# Side-chain replacements in an antibody Fv against bacterial Archease

The target was bacterial Archease, with the sequence: MERYRLFDHTADVGMELFGKSKQELFSNAAAALTDIIFGGPGKDGGVIYRFEVKSSDIEMLLVEYLSELSYIMQVKRLVPARFTIEFTGENHLACNVSGEKFDPSVHGYQTEVKTVTYHKLIVERNSDGSYYARVILDV

The starting Fv, with its heavy chain (HC) and light chain (LC) each numbered sequentially, was: VH: EVQLQQSGGELAKPGASVKMSCKSSGYTFTSYEMHWAKQAAGAGLEWIGYIYPGGGSTAYNAAFKGKATLAADKSSSTAYMAAAALTSEDSAVYYCARVDLYGLDYWGQGTTLTVSS VL: DVLMTQAPLTLPVSLGDQASISCRSSQALVFGNGNSYVEWYLQKPGQSPALLIYKTSNRASGVPDRFSGSGSGTDFTLKISRVEAEDLGVYYCFQDLYEVPTFGGGTKLEIK

Predicted complex (target, then binder):
Amino acid sequence: MERYRLFDHTADVGMELFGKSKQELFSNAAAALTDIIFGGPGKDGGVIYRFEVKSSDIEMLLVEYLSELSYIMQVKRLVPARFTIEFTGENHLACNVSGEKFDPSVHGYQTEVKTVTYHKLIVERNSDGSYYARVILDV
Amino acid sequence: EVQLQQSGGELAKPGASVKMSCKSSGYTFTSYEMHWAKQAAGAGLEWIGYIYPGGGSTAYNAAFKGKATLAADKSSSTAYMAAAALTSEDSAVYYCARVDLYGLDYWGQGTTLTVSS
Amino acid sequence: DVLMTQAPLTLPVSLGDQASISCRSSQALVFGNGNSYVEWYLQKPGQSPALLIYKTSNRASGVPDRFSGSGSGTDFTLKISRVEAEDLGVYYCFQDLYEVPTFGGGTKLEIK
């Protein structure tokens, strides 16, 4: 039932991610990033953004997916409440993100994430079909 | 289909105020920001500000703080821009535009404001 | 504010010519994900602006493939491989990466 674990890595922040499926892994990754940036999810305020990501492999897909979410959270100022992820091909996904606009009188901005890095990046599929990933964020 | 229909042209005297509207249809009004831009005759586009109708939050270009006021009426799916203390410098076409994640994907037809001498 | 400087201000062409419009920003328009976020808009005579390009190089829906965007950092380019009559008008670059979104000054594409 553990979705993710956060850890310090020198001056950066790391995420260990768990999922029973690729879809659950990516959903939990998005939740972890939201936790790092905002300290938790927002409410459903009716703001919806949709994006697609296509990559060469699952590790690259995860980094590009999280990097686009980081842009949505920090530049478009969305505090996510919910993610809907659809895998539309090998290493290709579409994501709907819903939530509310960031309001400094209501929301905290815990951590600025500069980059989702490739440092010590791994995505492993276990023999039972479940997934583990580790991602280091440059903060 | 997404449509943004702006109110008709305005003729105003210096010192007056005007309020123009942008009525939306074909999408959920409260789910997208509405942005406003000014285009004076023979000039380029200048960003004024936005309103998020769902939560009511706004942000403004510093050049338009105190000049422009943005509002939204959820029940009529209509965004408004008011401009006060008008001068000839305020004569322009004013556009509303919806923002999607990566761009201003639908624009109103523009409202022409003429401030006489 | 991020200044977006376009060149040329006026670009006279013959139909069928290749056209190239530049946009230079006063700050880098690269987010930490490595992507550059520049948009291009076309305003045809008597019309509202319309989105052509987003994320520097992606064409908006319905935009012909003769339009292409490129660039990184502070230097961005819009190219039209064969100018058609429907392409005439004023082109604006735009950034919404920093707190106050800004337009370039515009480039008028016209028949010489």

All structures, and all verdicts on whether binding rose, fell or held steady, came from computation rather than measurement.

## CDR-H1 and the target's basic residues

HC E33D ranked far better than the starting design. The glutamate had packed against target K101 and formed a salt bridge with it. The aspartate, shorter by a methylene group, gave up that packing but formed salt bridges with both K101 and target R77, suggesting that its carboxylate was better placed between the positive charges. Elsewhere, LC N33 traded packing on target S67 for a hydrogen bond to it, and gained packing and a backbone hydrogen bond at target V116. This variant became the baseline.

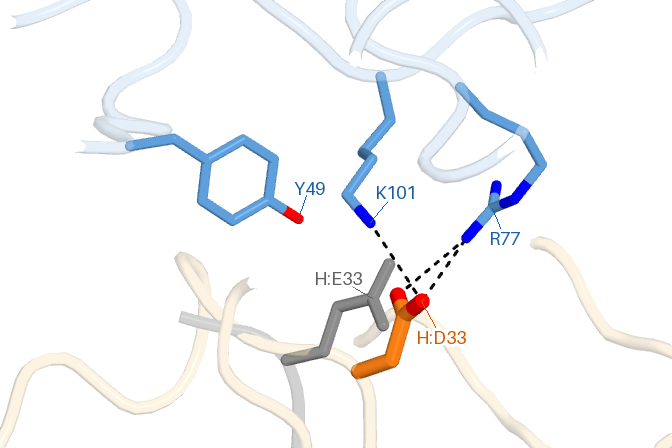
HC E33D beside target Y49, R77 and K101, with the old side chain in gray, the new one in orange and target residues in blue. Here and below, any dashes link polar atoms that lie close in one sampled model; the discussion ignores those that don't recur across predictions.

## The loops along the target helix

HC Y52L with LC F31Y was strongly disfavored by the calculation. In CDR-H2, the leucine lay against target K101 as the tyrosine had. In CDR-L1, the new tyrosine kept the phenylalanine's packing on target helix residues S70, Y71 and V75 and added hydrogen bonds to S70 and Q74. However, LC N33 lost its contacts with target V116, and LC N35 lost a hydrogen bond to target E64. Accommodating the hydroxyl may have disturbed the loop, although the HC replacement could also have been responsible.

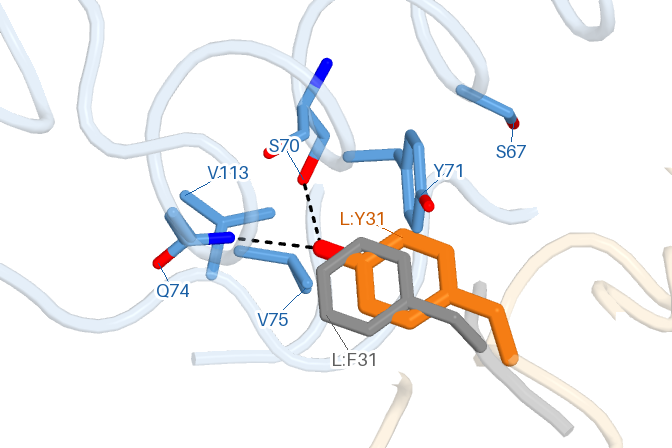
LC F31Y with target S67, S70, Y71, Q74, V75 and V113.

A variant combining LC F31L and LC N33Y also ranked far below the baseline. Of the helix residues covered by the phenylalanine, the leucine reached only Y71, and LC L97 lost its packing on target V75. The bulky tyrosine at position 33 left target V116 for M60, V63 and Y118, hydrogen bonding to Y118 and, through its backbone, to S67. These new contacts, and added packing of HC L101 on target Y71, apparently did not compensate for the poorer coverage of the helix and the loss of V116.

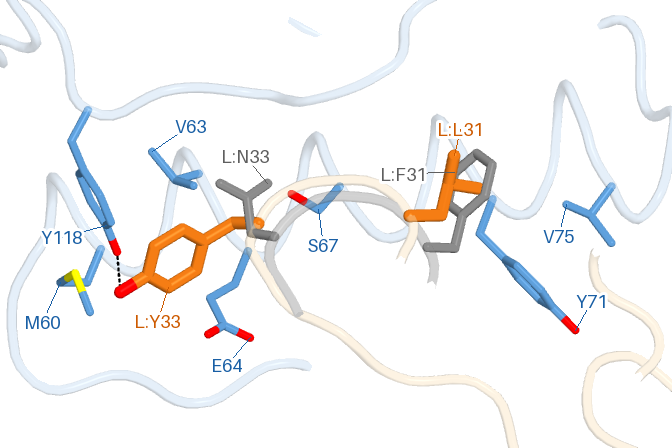
LC N33Y and LC F31L with target M60, V63, E64, S67, Y71, V75 and Y118.

Much weaker binding was predicted for HC L101Y together with LC K55R. The leucine in CDR-H3 had packed on target Y49 and I72 while its backbone hydrogen bonded to K76. The tyrosine extended the packing to I48, K76 and L78 but lost that bond. In CDR-L2, arginine preserved the lysine's salt bridge with target E68 and also packed against it. Meanwhile, HC Y102 lost its contacts with E68 and bonded to the backbone of target R50 instead. Either enlarged side chain might have displaced it.

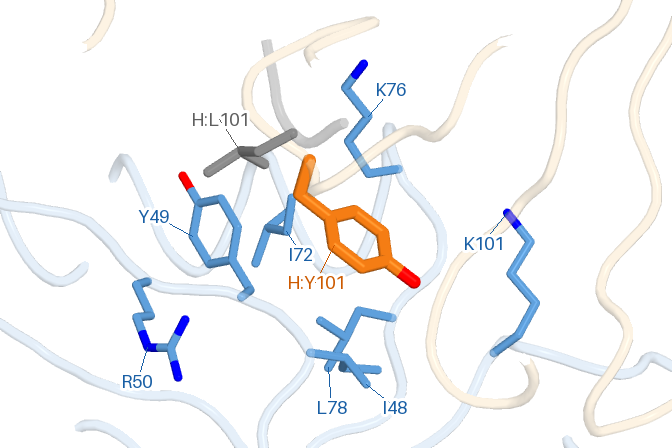
HC L101Y with target I48, Y49, R50, I72, K76, L78 and K101.

The pairing of HC Y52D with LC F31S ranked far worse than the baseline. The complex could not be modelled reliably, so no new contacts could be assigned. The replacements exchanged aromatic rings for small polar groups, plausibly removing the packing on target K101 and on the helix at once.

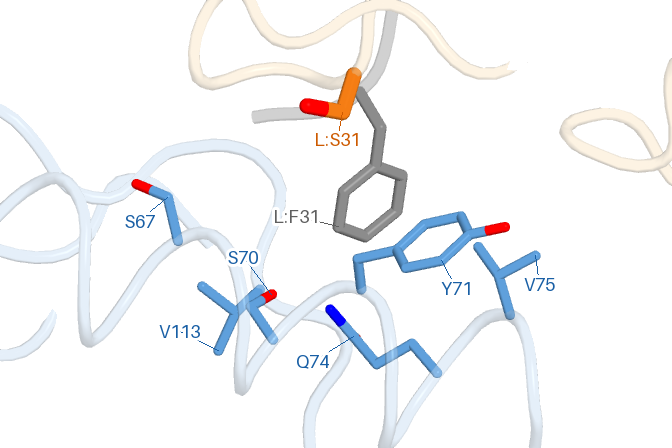
LC F31S with target S67, S70, Y71, Q74, V75 and V113.

With HC L101V and LC K55Y, the design was predicted to bind much more weakly. The Fv shifted on the target. The valine left target Y49 and I72 for Q74, R77, F102 and Y109, while the tyrosine, lacking the lysine's charge, contacted D103 and P104 instead of E68. HC D33 and HC Y50 both lost hold of target R77. The new contacts therefore belonged to a different placement, which either replacement could have provoked.

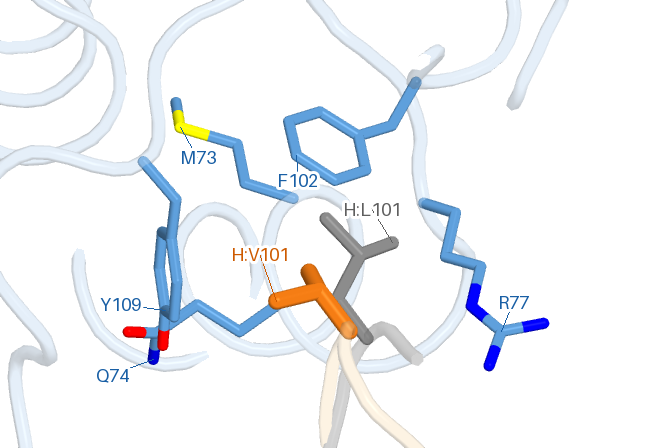
HC L101V with target M73, Q74, R77, F102 and Y109, the old binder being superimposed on the new pose.

## The rim of the interface

HC S31N left the ranking essentially unchanged, and the baseline was retained. Like the serine, the asparagine hydrogen bonded to the backbone of target loop residue G46, so either small polar side chain appeared to serve. The bond between LC N35 and target E64 disappeared without an evident penalty.

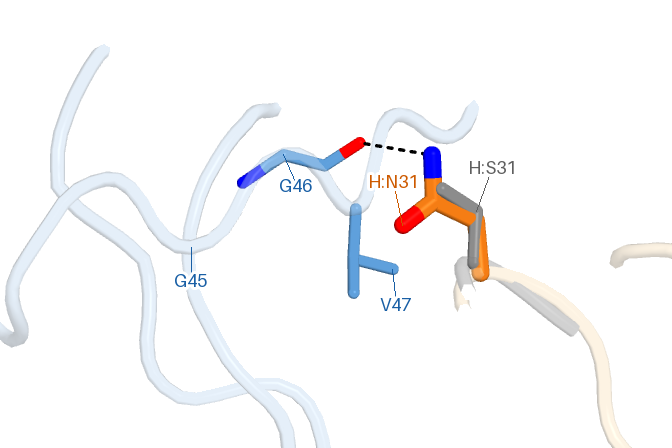
HC S31N with target G45, G46 and V47.

LC G32P combined with LC K55N ranked far lower than the baseline. No dependable model of the complex emerged. The glycine had only grazed target strand residues K114 and T115, but proline restricts the backbone and may have reshaped CDR-L1. Neutral asparagine, for its part, could not reproduce the lysine's salt bridge with target E68.

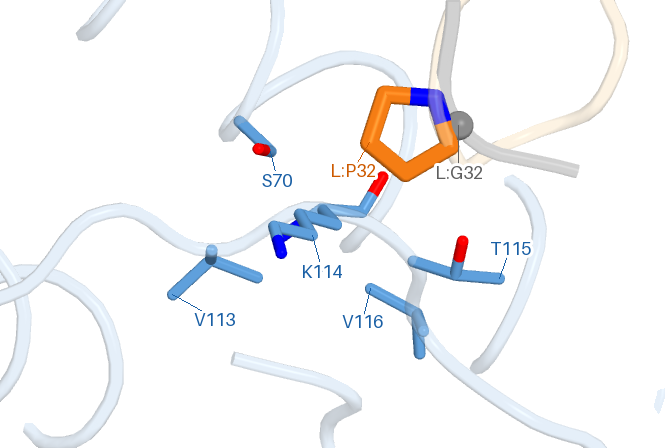
LC G32P with target S70, V113, K114, T115 and V116, the variant being superimposed on the earlier design's pose.

The calculation disfavored HC S31W with HC S57A. Tryptophan rested against target G46 without the serine's hydrogen bond, and alanine at position 57 lost a marginal contact with target R77. Together with the result for HC S31N, this was consistent with a preference for hydrogen bonding over bulk at position 31, although the alanine's contribution was not isolated.

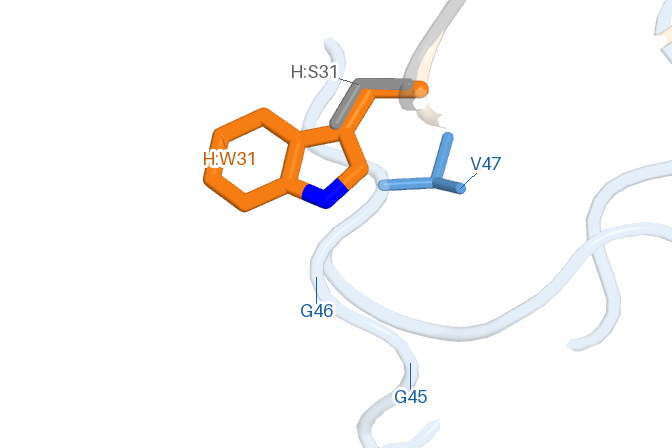
HC S31W with target G45, G46 and V47.

On its own, LC G32S ranked worse than the baseline. The serine turned the glycine's glancing contact into a hydrogen bond with the backbone of target K114. Its neighbors rearranged, however: LC N33 lost target V116 and settled against S67, bonding to its backbone instead of its side chain, and LC N35 gained a bond to target E68. Glycine may have allowed a loop conformation worth more than the added bonds.

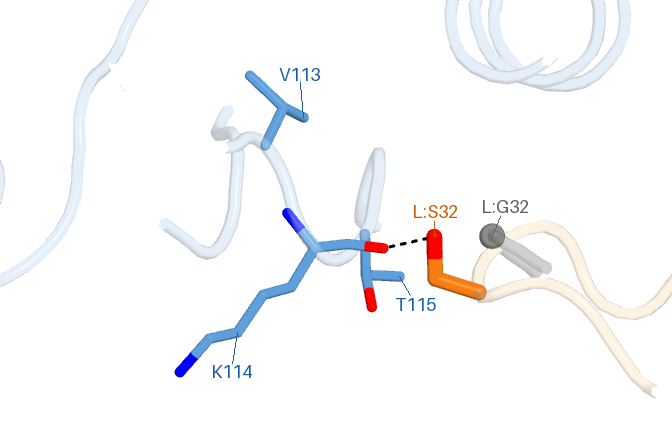
LC G32S with target V113, K114 and T115.

## CDR-H2 and the helix-facing side chains

HC G55L with LC Y98H ranked better than the baseline. The glycine in CDR-H2 had made no lasting contact, whereas the leucine packed against target loop residue D103. Neither tyrosine nor histidine at position 98 of CDR-L3 engaged the target consistently, and LC N33 lost its packing on target V116. The added surface at HC position 55 offered the most visible explanation, but an indirect effect of the histidine could not be excluded. Both replacements were carried into the new baseline.

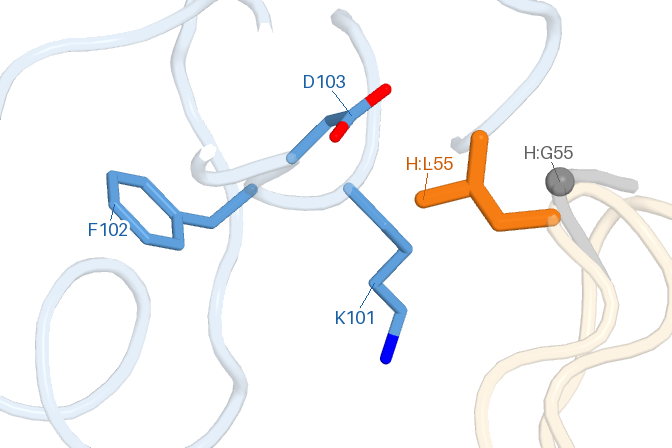
HC G55L with target K101, F102 and D103.

Against this baseline, LC F31M with LC N35L was predicted to bind more weakly. Methionine kept the packing on target S70 and Y71 but missed V75. Leucine packed on target S67 but could not supply the hydrogen bond that the asparagine had been making to E68. HC L101 also lost packing on target K76, and LC N33 lost its bond to S67. These losses seemed to outweigh a new hydrogen bond from LC D96 to target Y71.

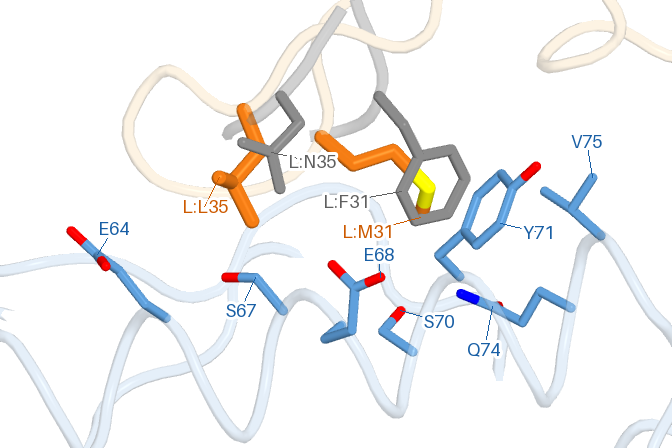
LC F31M and LC N35L with target E64, S67, E68, S70, Y71, Q74 and V75.

The single replacement HC Y102F ranked lower than the baseline. This CDR-H3 tyrosine had packed on target F51, E68 and Y71 and hydrogen bonded to E68. Phenylalanine lacked only the hydroxyl, yet maintained no stable contact with the target. The bond to the carboxylate therefore appeared to hold the ring in its packing position.

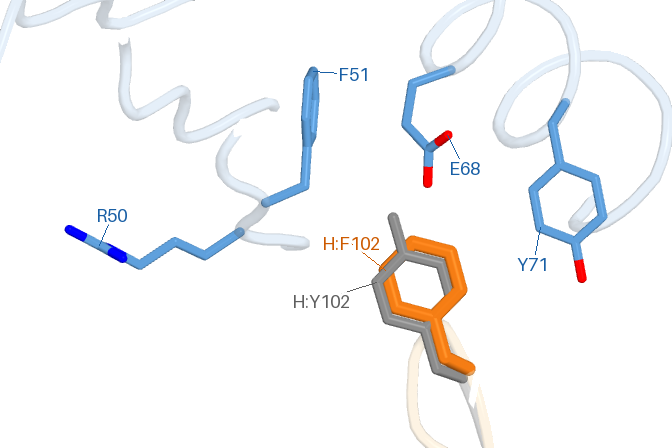
HC Y102F with target R50, F51, E68 and Y71.

HC L55W together with HC V99A was predicted to bind more tightly than the baseline. Where the leucine had touched only target D103, the tryptophan spread across K101, D103 and V106 and hydrogen bonded to the backbone of K101. An indole suits such a site because it combines a broad face with a hydrogen-bond donor. HC Y52 also gained packing on target V47, while the alanine in CDR-H3 gave up only a faint contact with target K76. The contacts pointed to the tryptophan, though it was not tested alone, and both replacements entered the baseline.

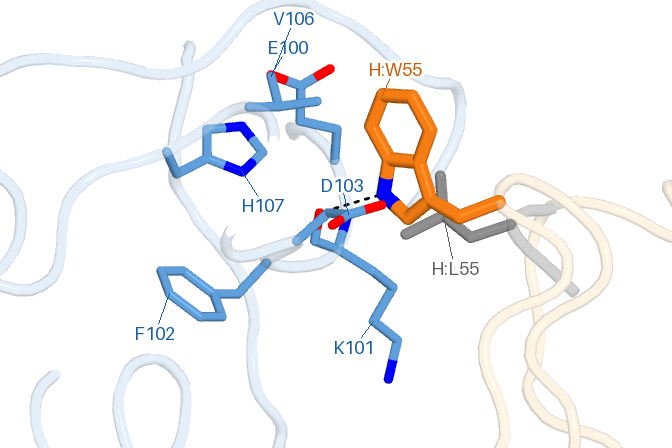
HC L55W with target E100, K101, F102, D103, V106 and H107.

A variant carrying LC G32P and LC Y37S ranked far worse than this baseline. Its position on the target could not be predicted with confidence. Serine removed a tyrosine that had hydrogen bonded to target E68 and packed on Y71, and proline again constrained CDR-L1. Since each proline variant also lost a partner of E68, the effect of proline alone remained unresolved.

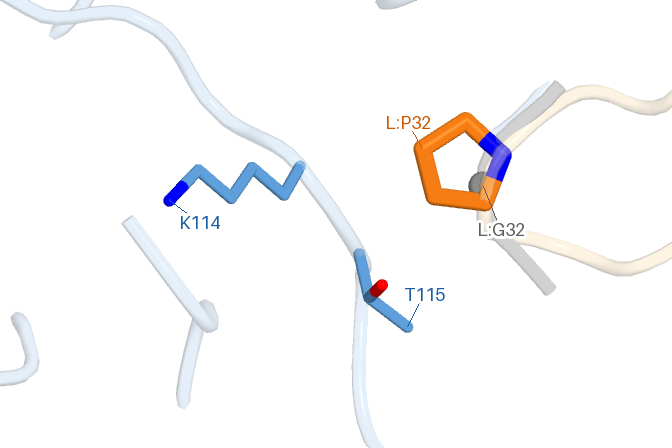
LC G32P with target K114 and T115, the variant being superimposed on the earlier design's pose.

## What the predictions favored on Archease

The best design carried HC E33D, HC G55W, HC V99A and LC Y98H. It ranked far better than the starting Fv, and its interface was modelled with confidence.

Its sequence was: VH: EVQLQQSGGELAKPGASVKMSCKSSGYTFTSYDMHWAKQAAGAGLEWIGYIYPGWGSTAYNAAFKGKATLAADKSSSTAYMAAAALTSEDSAVYYCARADLYGLDYWGQGTTLTVSS VL: DVLMTQAPLTLPVSLGDQASISCRSSQALVFGNGNSYVEWYLQKPGQSPALLIYKTSNRASGVPDRFSGSGSGTDFTLKISRVEAEDLGVYYCFQDLHEVPTFGGGTKLEIK

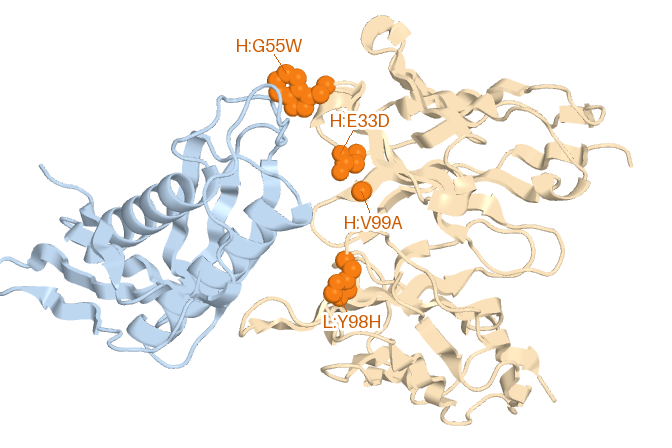
The whole final complex, with the target in pale blue, the binder in pale orange and side chains that differ from the start as orange spheres.

On the target's basic loop residues, the predictions favored a short acidic side chain, HC D33, bridging R77 and K101, with HC Y50 and Y52 packed alongside. The higher-ranking designs extended this patch through a large side chain at HC position 55, best of all a tryptophan reaching K101, D103 and V106. A small polar residue at HC position 31 suited the backbone of target G46.

On the helix, target E68 was best served by hydrogen-bond donors and a positive charge, supplied by HC Y102 and LC N35, Y37 and K55. Target Y71 and V75 were covered by LC F31 and L97. HC L101 packed on target Y49, I72 and K76, and LC D96 paired with the charge of K76. Glycine was preferred at LC position 32, next to LC N33 and its bond to the backbone of target V116.

The calculations argued against removing the hydroxyl of HC Y102 or replacing LC G32. Every variant that altered LC F31, LC K55, HC Y52 or HC L101 also ranked lower, although each carried another replacement. New contacts were generally not favored when they came at the cost of established ones on the helix or at target R77.